The target is histone deacetylase 6.

Target sequence: MAKCDHSEAVQPVPESGVNVSASCEDCGNMDENWVCLHCYKTLCGRFAKEHMLQHSSAAGHQVVLSAADLSTWCYGCDSYVDNDKTQAAKDSAHASKFGN

Starting minibinder: QSLIEKLVDIYVDYVVERAKKQGIDDFDEKKIRKAIEETVKSGEYNEVRTVEASRGNEKYELIFIIESNGWLGFNIKKLQ

Here is the predicted structure of the unmutated complex.
């Protein structure tokens, strides 16, 4: 996995945690959504209408977390990323998905 | 069947099922298995793997990774 400068823009996990069960805020899609690690919006991927990709282009937020598999992707690097900046979000997402 | 072979089967099945959910129906499962075998047997985690695929007449890449914690990430990318 390459070093990712865009990960510096990752924001702290909200006090409420990462919500892996939320629907897409733009269209209501329920499956295989992504969570933006800058603003923590939940938006759909290619399974539905690609609202997360549109959000990345419009807002410049690059790093997102898959609610399906908890991996983290950077649109700016066009690749997976995994580093100290994404770890807290991945841990929070895991607790949300499996910890109840 | 060895534990490594079982692990490879689990990862291959996961990638195949994720691809089918996206409507992908034309891809070479042998290439997926080969990439996963190389990762698991060599210990080369965090290597991004790509396999060409199709949904109808549209071409895609299946993109997957096995992270050092053993988790598998999956994505697809439309080819132009």
């Amino acid at each position: 996995m390459a070093k990712c400068d865009h990960s510096e823009a990752v924001q702290p996990v909200p006090e409420s945690g990462v919500n892996v069960s939320a629907s897409c805020e733009d269209c209501g899609n329920m499956d295989e959504n992504w969570v933006c690690l800058h603003c923590y919006k939940t938006l759909c991927g290619r399974f539905a209408k690609e609202h997360m990709l549109q959000h990345s282009s419009a807002a410049g937020h690059q790093v997102v977390l898959s609610a399906a598999d908890l991996s983290t992707w950077c649109y700016g690097c066009d690749s997976y990323v995994d580093n100290d900046k994404t770890q807290a979000a991945k841990d929070s997402a895991h607790a949300s998905k499996f910890g109840n | 069947q060895s534990l490594i072979e079982k692990l490879v089967d689990i990862y291959v099945d996961y990638v195949v099922e994720r691809a089918k959910k996206q409507g992908i129906d034309d891809f070479d499962e042998k290439k997926i298995r080969k990439a996963i075998e190389e990762t698991v047997k060599s210990g080369e985690y965090n290597e991004v793997r790509t396999v060409e695929a199709s949904r109808g007449n549209e071409k895609y890449e299946l993109i997957f990774i096995i992270e050092s914690n053993g988790w598998l990430g999956f994505n697809i990318k439309k080819l132009q």

All structures and outcomes here are computed predictions, plausible but not verified by measurement.

## Design 1

The binder's Leu72 only grazes the target's Asp69. If we swap leucine 72 to threonine, do we lose affinity?

Prediction: Yes, affinity is expected to fall, and the starting sequence remains the working design. No reliable pose emerges, and so faint a contact does not explain the loss.

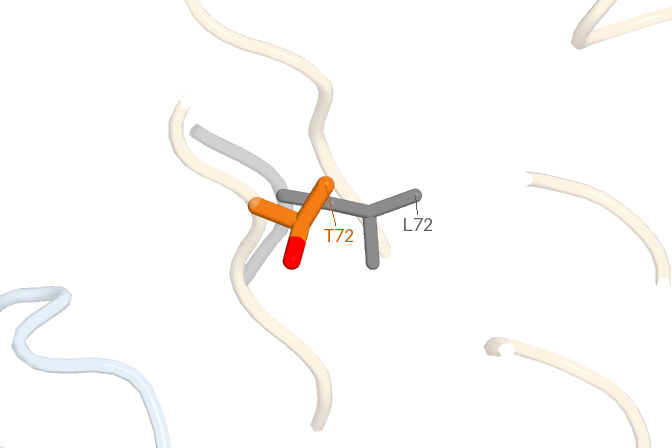
Leucine 72 to threonine, with the old side chain gray and the new one orange; target residues, blue in other close-ups, are too distant to appear. Only one of the repeated predictions is pictured each time, with dashes for its possible hydrogen bonds; the description keeps to bonds found in a majority of the models.

## Design 2

In the binder, Tyr14 brushes target Ala68 and Asp69, Gln22 hydrogen-bonds to Glu32 and touches Phe47, and Ile76 meets Arg46 through packing and a backbone hydrogen bond. Swap tyrosine 14 to tryptophan, glutamine 22 to asparagine and isoleucine 76 to alanine: which binds more tightly, this variant or the working design?

Prediction: The variant, by a wide computed margin, so it becomes the working design. Trp14 has no lasting contact, Asn22 rests against target Glu32 and Phe47, and binder Arg55, Phe74 and Ala76 also engage Phe47. Surrounding that ring may help, though the swaps are not separated here.

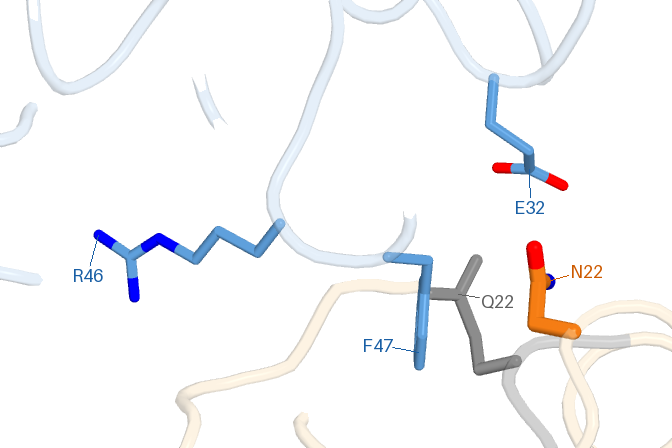
Glutamine 22 to asparagine, beside target Glu32, Arg46 and Phe47.

## Design 3

Binder Ile24 touches target Phe47, while Lys77 lies against Trp73 and forms a salt bridge with Asp78. Does swapping isoleucine 24 to leucine and lysine 77 to methionine damage binding?

Prediction: It does; modelled binding suffers badly, with no dependable pose, and both swaps are dropped. Uncharged methionine cannot keep the salt bridge, which may contribute.

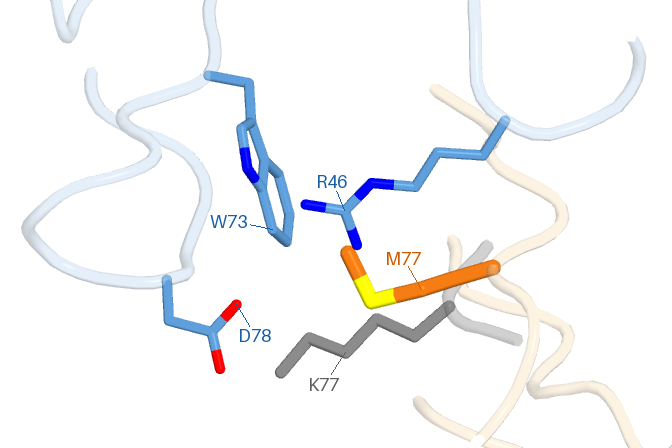
Lysine 77 to methionine, overlaid on the earlier pose near target Arg46, Trp73 and Asp78.

## Design 4

Binder Phe74 touches target Phe47 and makes backbone hydrogen bonds with Asp69 and Tyr80; Lys77 pairs with target Asp78. Does swapping phenylalanine 74 to leucine and lysine 77 to arginine strengthen or weaken the complex?

Prediction: It strengthens the modelled complex, and both swaps carry forward. Leu74 preserves those contacts, Arg77 adds a hydrogen bond to Asp78's backbone, and binder Leu62 now reaches Phe47. The smaller leucine may allow closer packing around that ring.

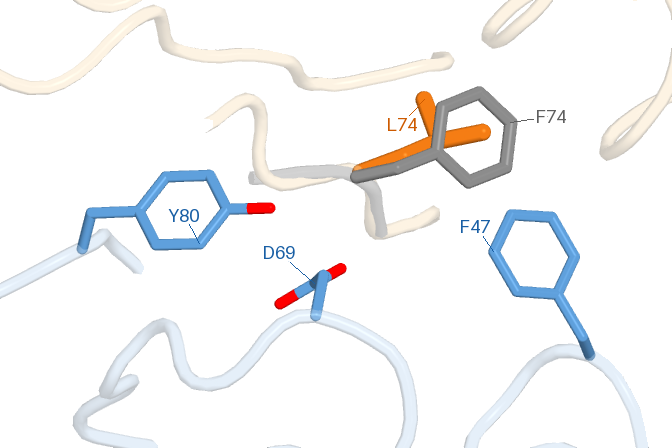
Phenylalanine 74 to leucine, with target Phe47, Asp69 and Tyr80.

## Design 5

Binder Arg18 forms salt bridges with target Glu32 and Asp69, Asn22 hydrogen-bonds to Glu32, and Glu67 pairs with Lys90. If we swap arginine 18 to leucine, asparagine 22 to aspartate and glutamate 67 to aspartate, do we lose affinity?

Prediction: Yes, predicted affinity falls sharply, so the working design stands. Asp67 still pairs with Lys90, but Leu18 loses both bridges and Asp22 puts negative charge beside Glu32. Both changes probably suit this acidic patch poorly.

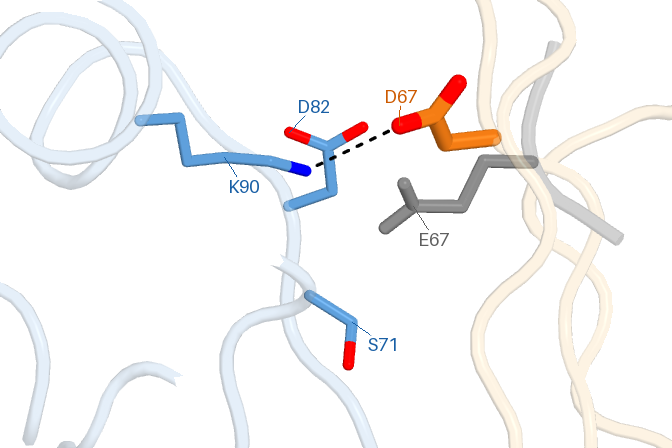
Glutamate 67 to aspartate, near target Ser71, Asp82 and Lys90.

## Design 6

Binder Trp14 touches target Asp69, Gly73 makes a backbone hydrogen bond with Tyr80, and Ala76 meets Phe47. Swap tryptophan 14 to lysine, glycine 73 to tyrosine and alanine 76 to tryptophan: does the variant or the working design bind more tightly?

Prediction: The working design is expected to bind far more tightly, and it stays. The variant cannot be placed reliably, perhaps because two bulky rings crowd the binder strand lying against the target.

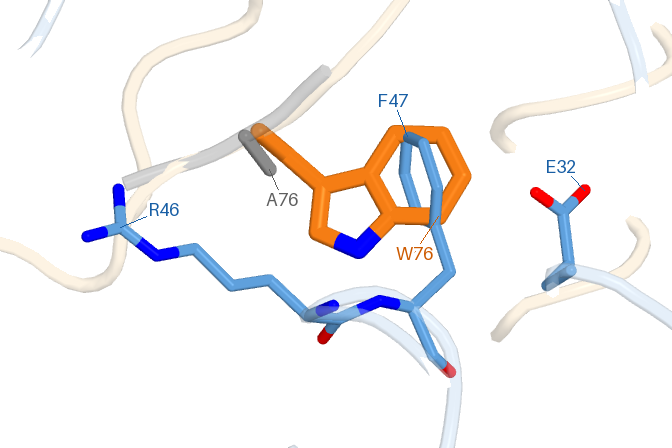
Alanine 76 to tryptophan, overlaid on the earlier pose near target Glu32, Arg46 and Phe47.

## Design 7

Binder Arg77 forms a salt bridge and a hydrogen bond with target Asp78, near the like-charged Arg46. Does swapping arginine 77 to lysine damage binding?

Prediction: It doesn't; computed binding is about the same, and Arg77 stays. Lysine keeps the salt bridge, so either positive side chain seems adequate. This points to Leu74 as the main source of the gain in design 4.

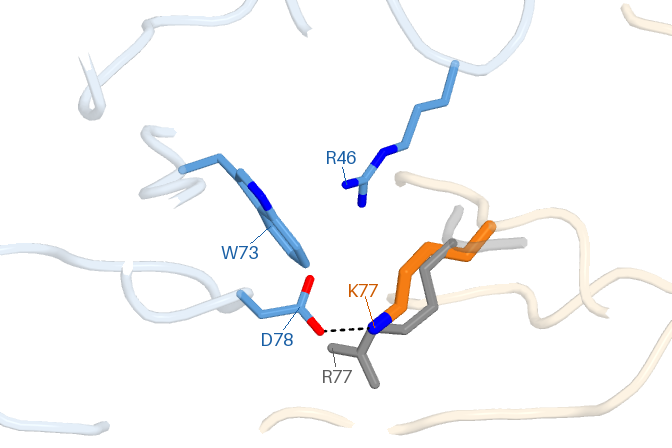
Arginine 77 to lysine, with target Arg46, Trp73 and Asp78.

## Design 8

Binder Ala76 sits against target Phe47. Does swapping alanine 76 to isoleucine strengthen or weaken the complex?

Prediction: It greatly weakens the modelled complex, so alanine stays. The binder shifts, Ile76 finds no stable contact, and binder Asn22, Asn46 and Leu62 lose packing. The working design seems to lack room for a branched side chain here.

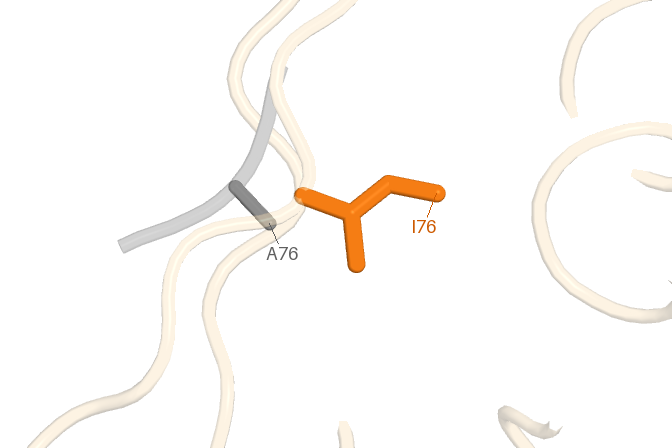
Alanine 76 to isoleucine, with the old binder overlaid on the new pose and no target residue near enough to draw.

## Design 9

Binder Arg18 bridges target Glu32 and Asp69, and Val48 touches Tyr80. If we swap arginine 18 to leucine and valine 48 to leucine, do we lose affinity?

Prediction: Yes, expected affinity drops steeply, no trustworthy pose appears, and neither swap is kept. As in design 5, the lost salt bridges are a likely cause, though neither design removes Arg18 alone.

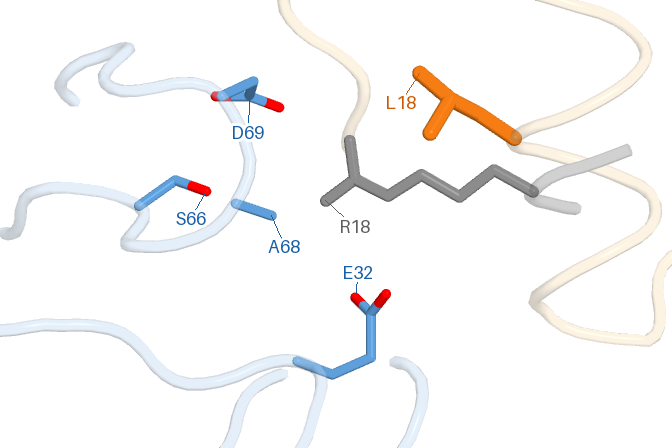
Arginine 18 to leucine, near target Glu32, Ser66, Ala68 and Asp69.

## Design 10

Leu62, on the binder's second strand, leans on target Phe47. Compare the leucine 62 to arginine variant with the working design: which binds more tightly?

Prediction: The working design, by a large predicted margin, so leucine stays. The variant's pose is uncertain, but a long, charged side chain plausibly disrupts the hydrophobic cluster around Phe47.

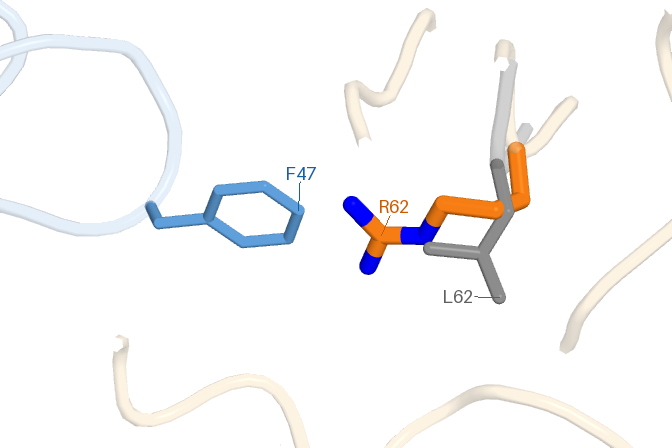
Leucine 62 to arginine, overlaid on the earlier pose beside target Phe47.

## Design 11

Binder Trp14 touches target Asp69, and Ile24, in a loop, touches Phe47. Does swapping tryptophan 14 to phenylalanine and isoleucine 24 to arginine damage binding?

Prediction: It doesn't; modelled binding holds steady, and the working design is unchanged. Phe14 only skims Asp69, while Arg24 keeps the Phe47 contact and hydrogen-bonds to target Arg46's backbone. Arginine's hydrocarbon stem may stand in for isoleucine.

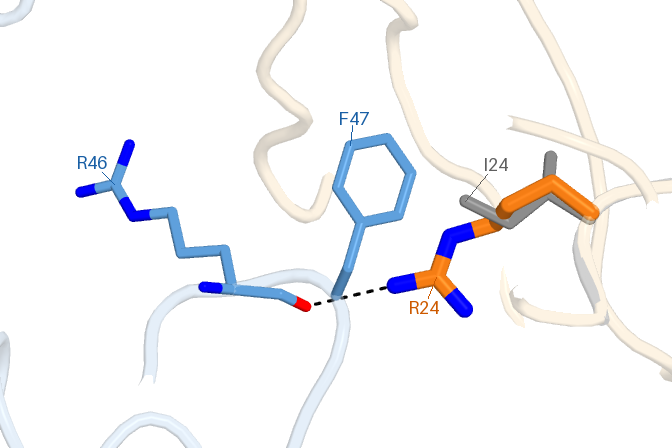
Isoleucine 24 to arginine, with target Arg46 and Phe47.

## Design 12

Gly73, on the binder's third strand, makes a backbone hydrogen bond with target Tyr80. Does swapping glycine 73 to asparagine strengthen or weaken the complex?

Prediction: It weakens the computed complex, so glycine stays. Asn73 touches target Asp69, Ser71 and Tyr80 but loses the backbone bond. A side chain here probably obstructs close backbone pairing, which would also fit design 6.

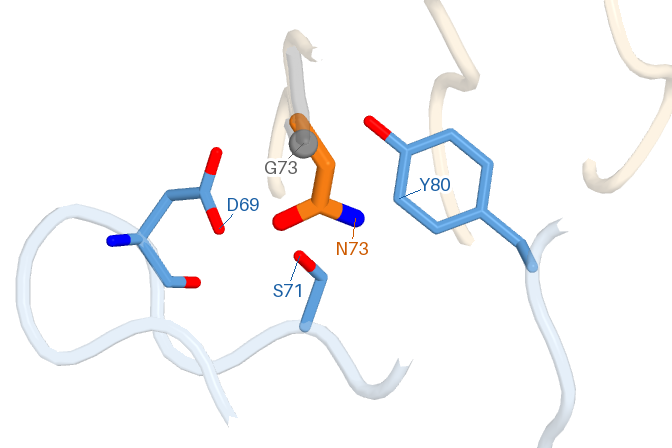
Glycine 73 to asparagine, among target Asp69, Ser71 and Tyr80.

## Design 13

Binder Trp71 lies against target His94 and Phe98. If we swap tryptophan 71 to leucine, do we lose affinity?

Prediction: No, we are predicted to gain it, and Leu71 joins the working design. It only brushes target Asp69, Leu70 and His94, so its contacts do not readily explain the gain.

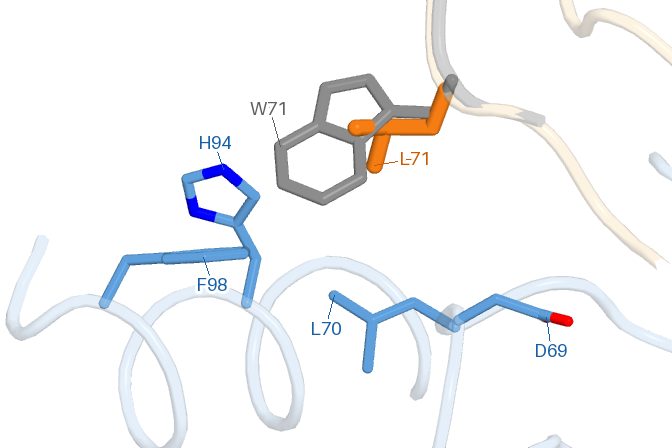
Tryptophan 71 to leucine, near target Asp69, Leu70, His94 and Phe98.

## Design 14

Asn46, in a binder loop, rests on target Met1. Compare the asparagine 46 to valine variant with the working design: which binds more tightly?

Prediction: The working design is modelled as far tighter and is retained. Val46 hardly reaches Met1, and binder Val48 and Leu62 lose contact with target Tyr80 and Phe47, respectively. Branched valine may distort a loop shape that asparagine allows.

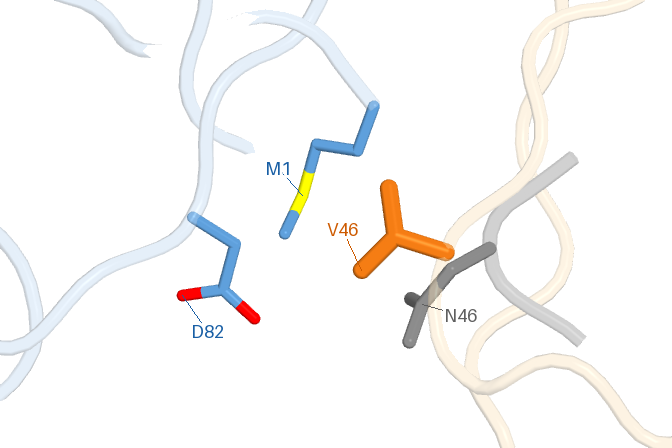
Asparagine 46 to valine, with target Met1 and Asp82.

## Design 15

Trp14, on the binder's first helix, touches target Asp69. Does swapping tryptophan 14 to arginine damage binding?

Prediction: It doesn't; predicted binding improves, and the swap is kept. Arg14 makes no persistent contact that explains this, though longer-range attraction to the acidic patch is possible. Lysine in design 6 came with two bulky swaps that could have masked such a benefit.

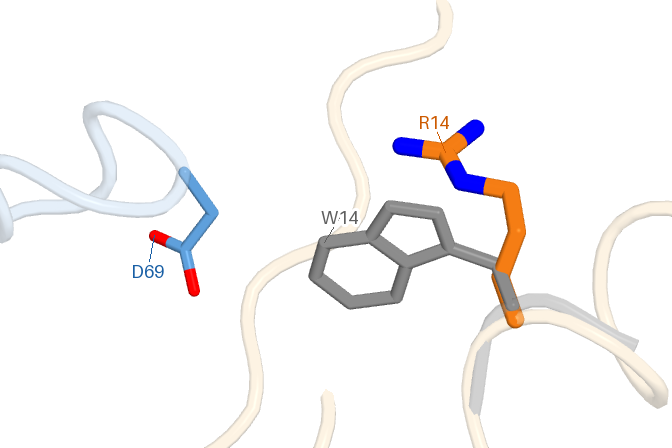
Tryptophan 14 to arginine, near target Asp69.

## Design 16

Binder Ile24 touches target Phe47, and Ile63 touches Trp73 and Tyr80. Binder Asn75 meets target Trp34 and Trp73 and makes a backbone hydrogen bond with Tyr80. Does swapping isoleucine 24 to lysine, isoleucine 63 to methionine and asparagine 75 to serine strengthen or weaken the complex?

Prediction: It severely weakens the modelled complex, leaving no credible pose, and the swaps are discarded. Since position 24 tolerates arginine in design 11, disturbed packing at 63 or 75 is the likelier cause.

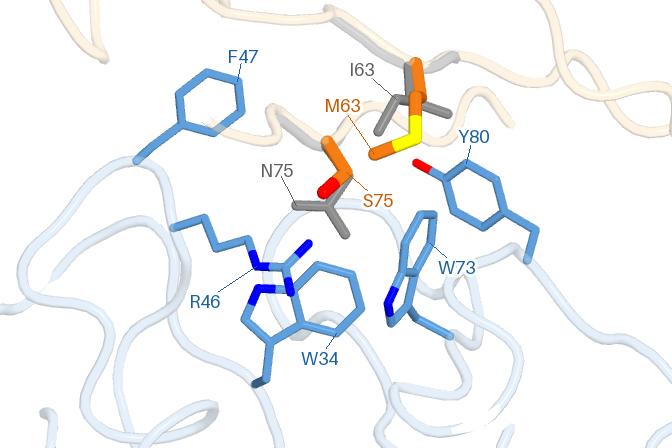
Asparagine 75 to serine and isoleucine 63 to methionine, overlaid on the earlier pose near target Trp34, Trp73 and Tyr80.

## What the target wants

Design 15 is the best overall, with far better predicted binding than the start: QSLIEKLVDIYVDRVVERAKKNGIDDFDEKKIRKAIEETVKSGEYNEVRTVEASRGNEKYELIFIIESNGLLGLNARKLQ

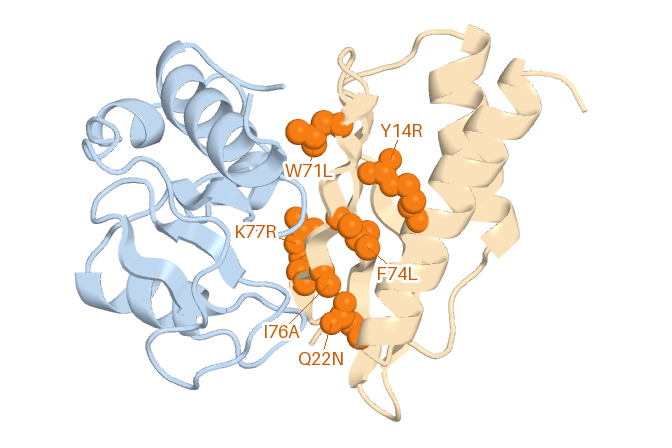
The final complex, with the target pale blue, the binder pale orange and side chains that differ from the start as orange spheres.

The predictions favor a binder strand whose positions 73 to 75 make backbone hydrogen bonds with target Asp69 and Tyr80, with glycine at 73 and alanine at 76. They also favor aliphatic packing on the target's rings: binder Ile24, Leu62, Leu74 and Ala76 around Phe47, and Val48, Ile63 and Ile65 against Tyr80. At binder position 71, leucine is preferred to tryptophan.

Complementary charges complete the modelled interface: binder Arg18 with target Glu32 and Asp69, arginine or lysine at 77 with Asp78, and Glu67 with Lys90. On the binder's helix, arginine is favored at 14, and neutral Asn22 hydrogen-bonds to target Glu32.

The predictions argue against larger side chains at binder positions 73 and 76, arginine at 62, valine at 46 and threonine at 72. Less certainly, because those swaps come in combinations, they discourage removing positive charge at 18 or 77, placing an acid at 22, and altering Ile63 or Asn75.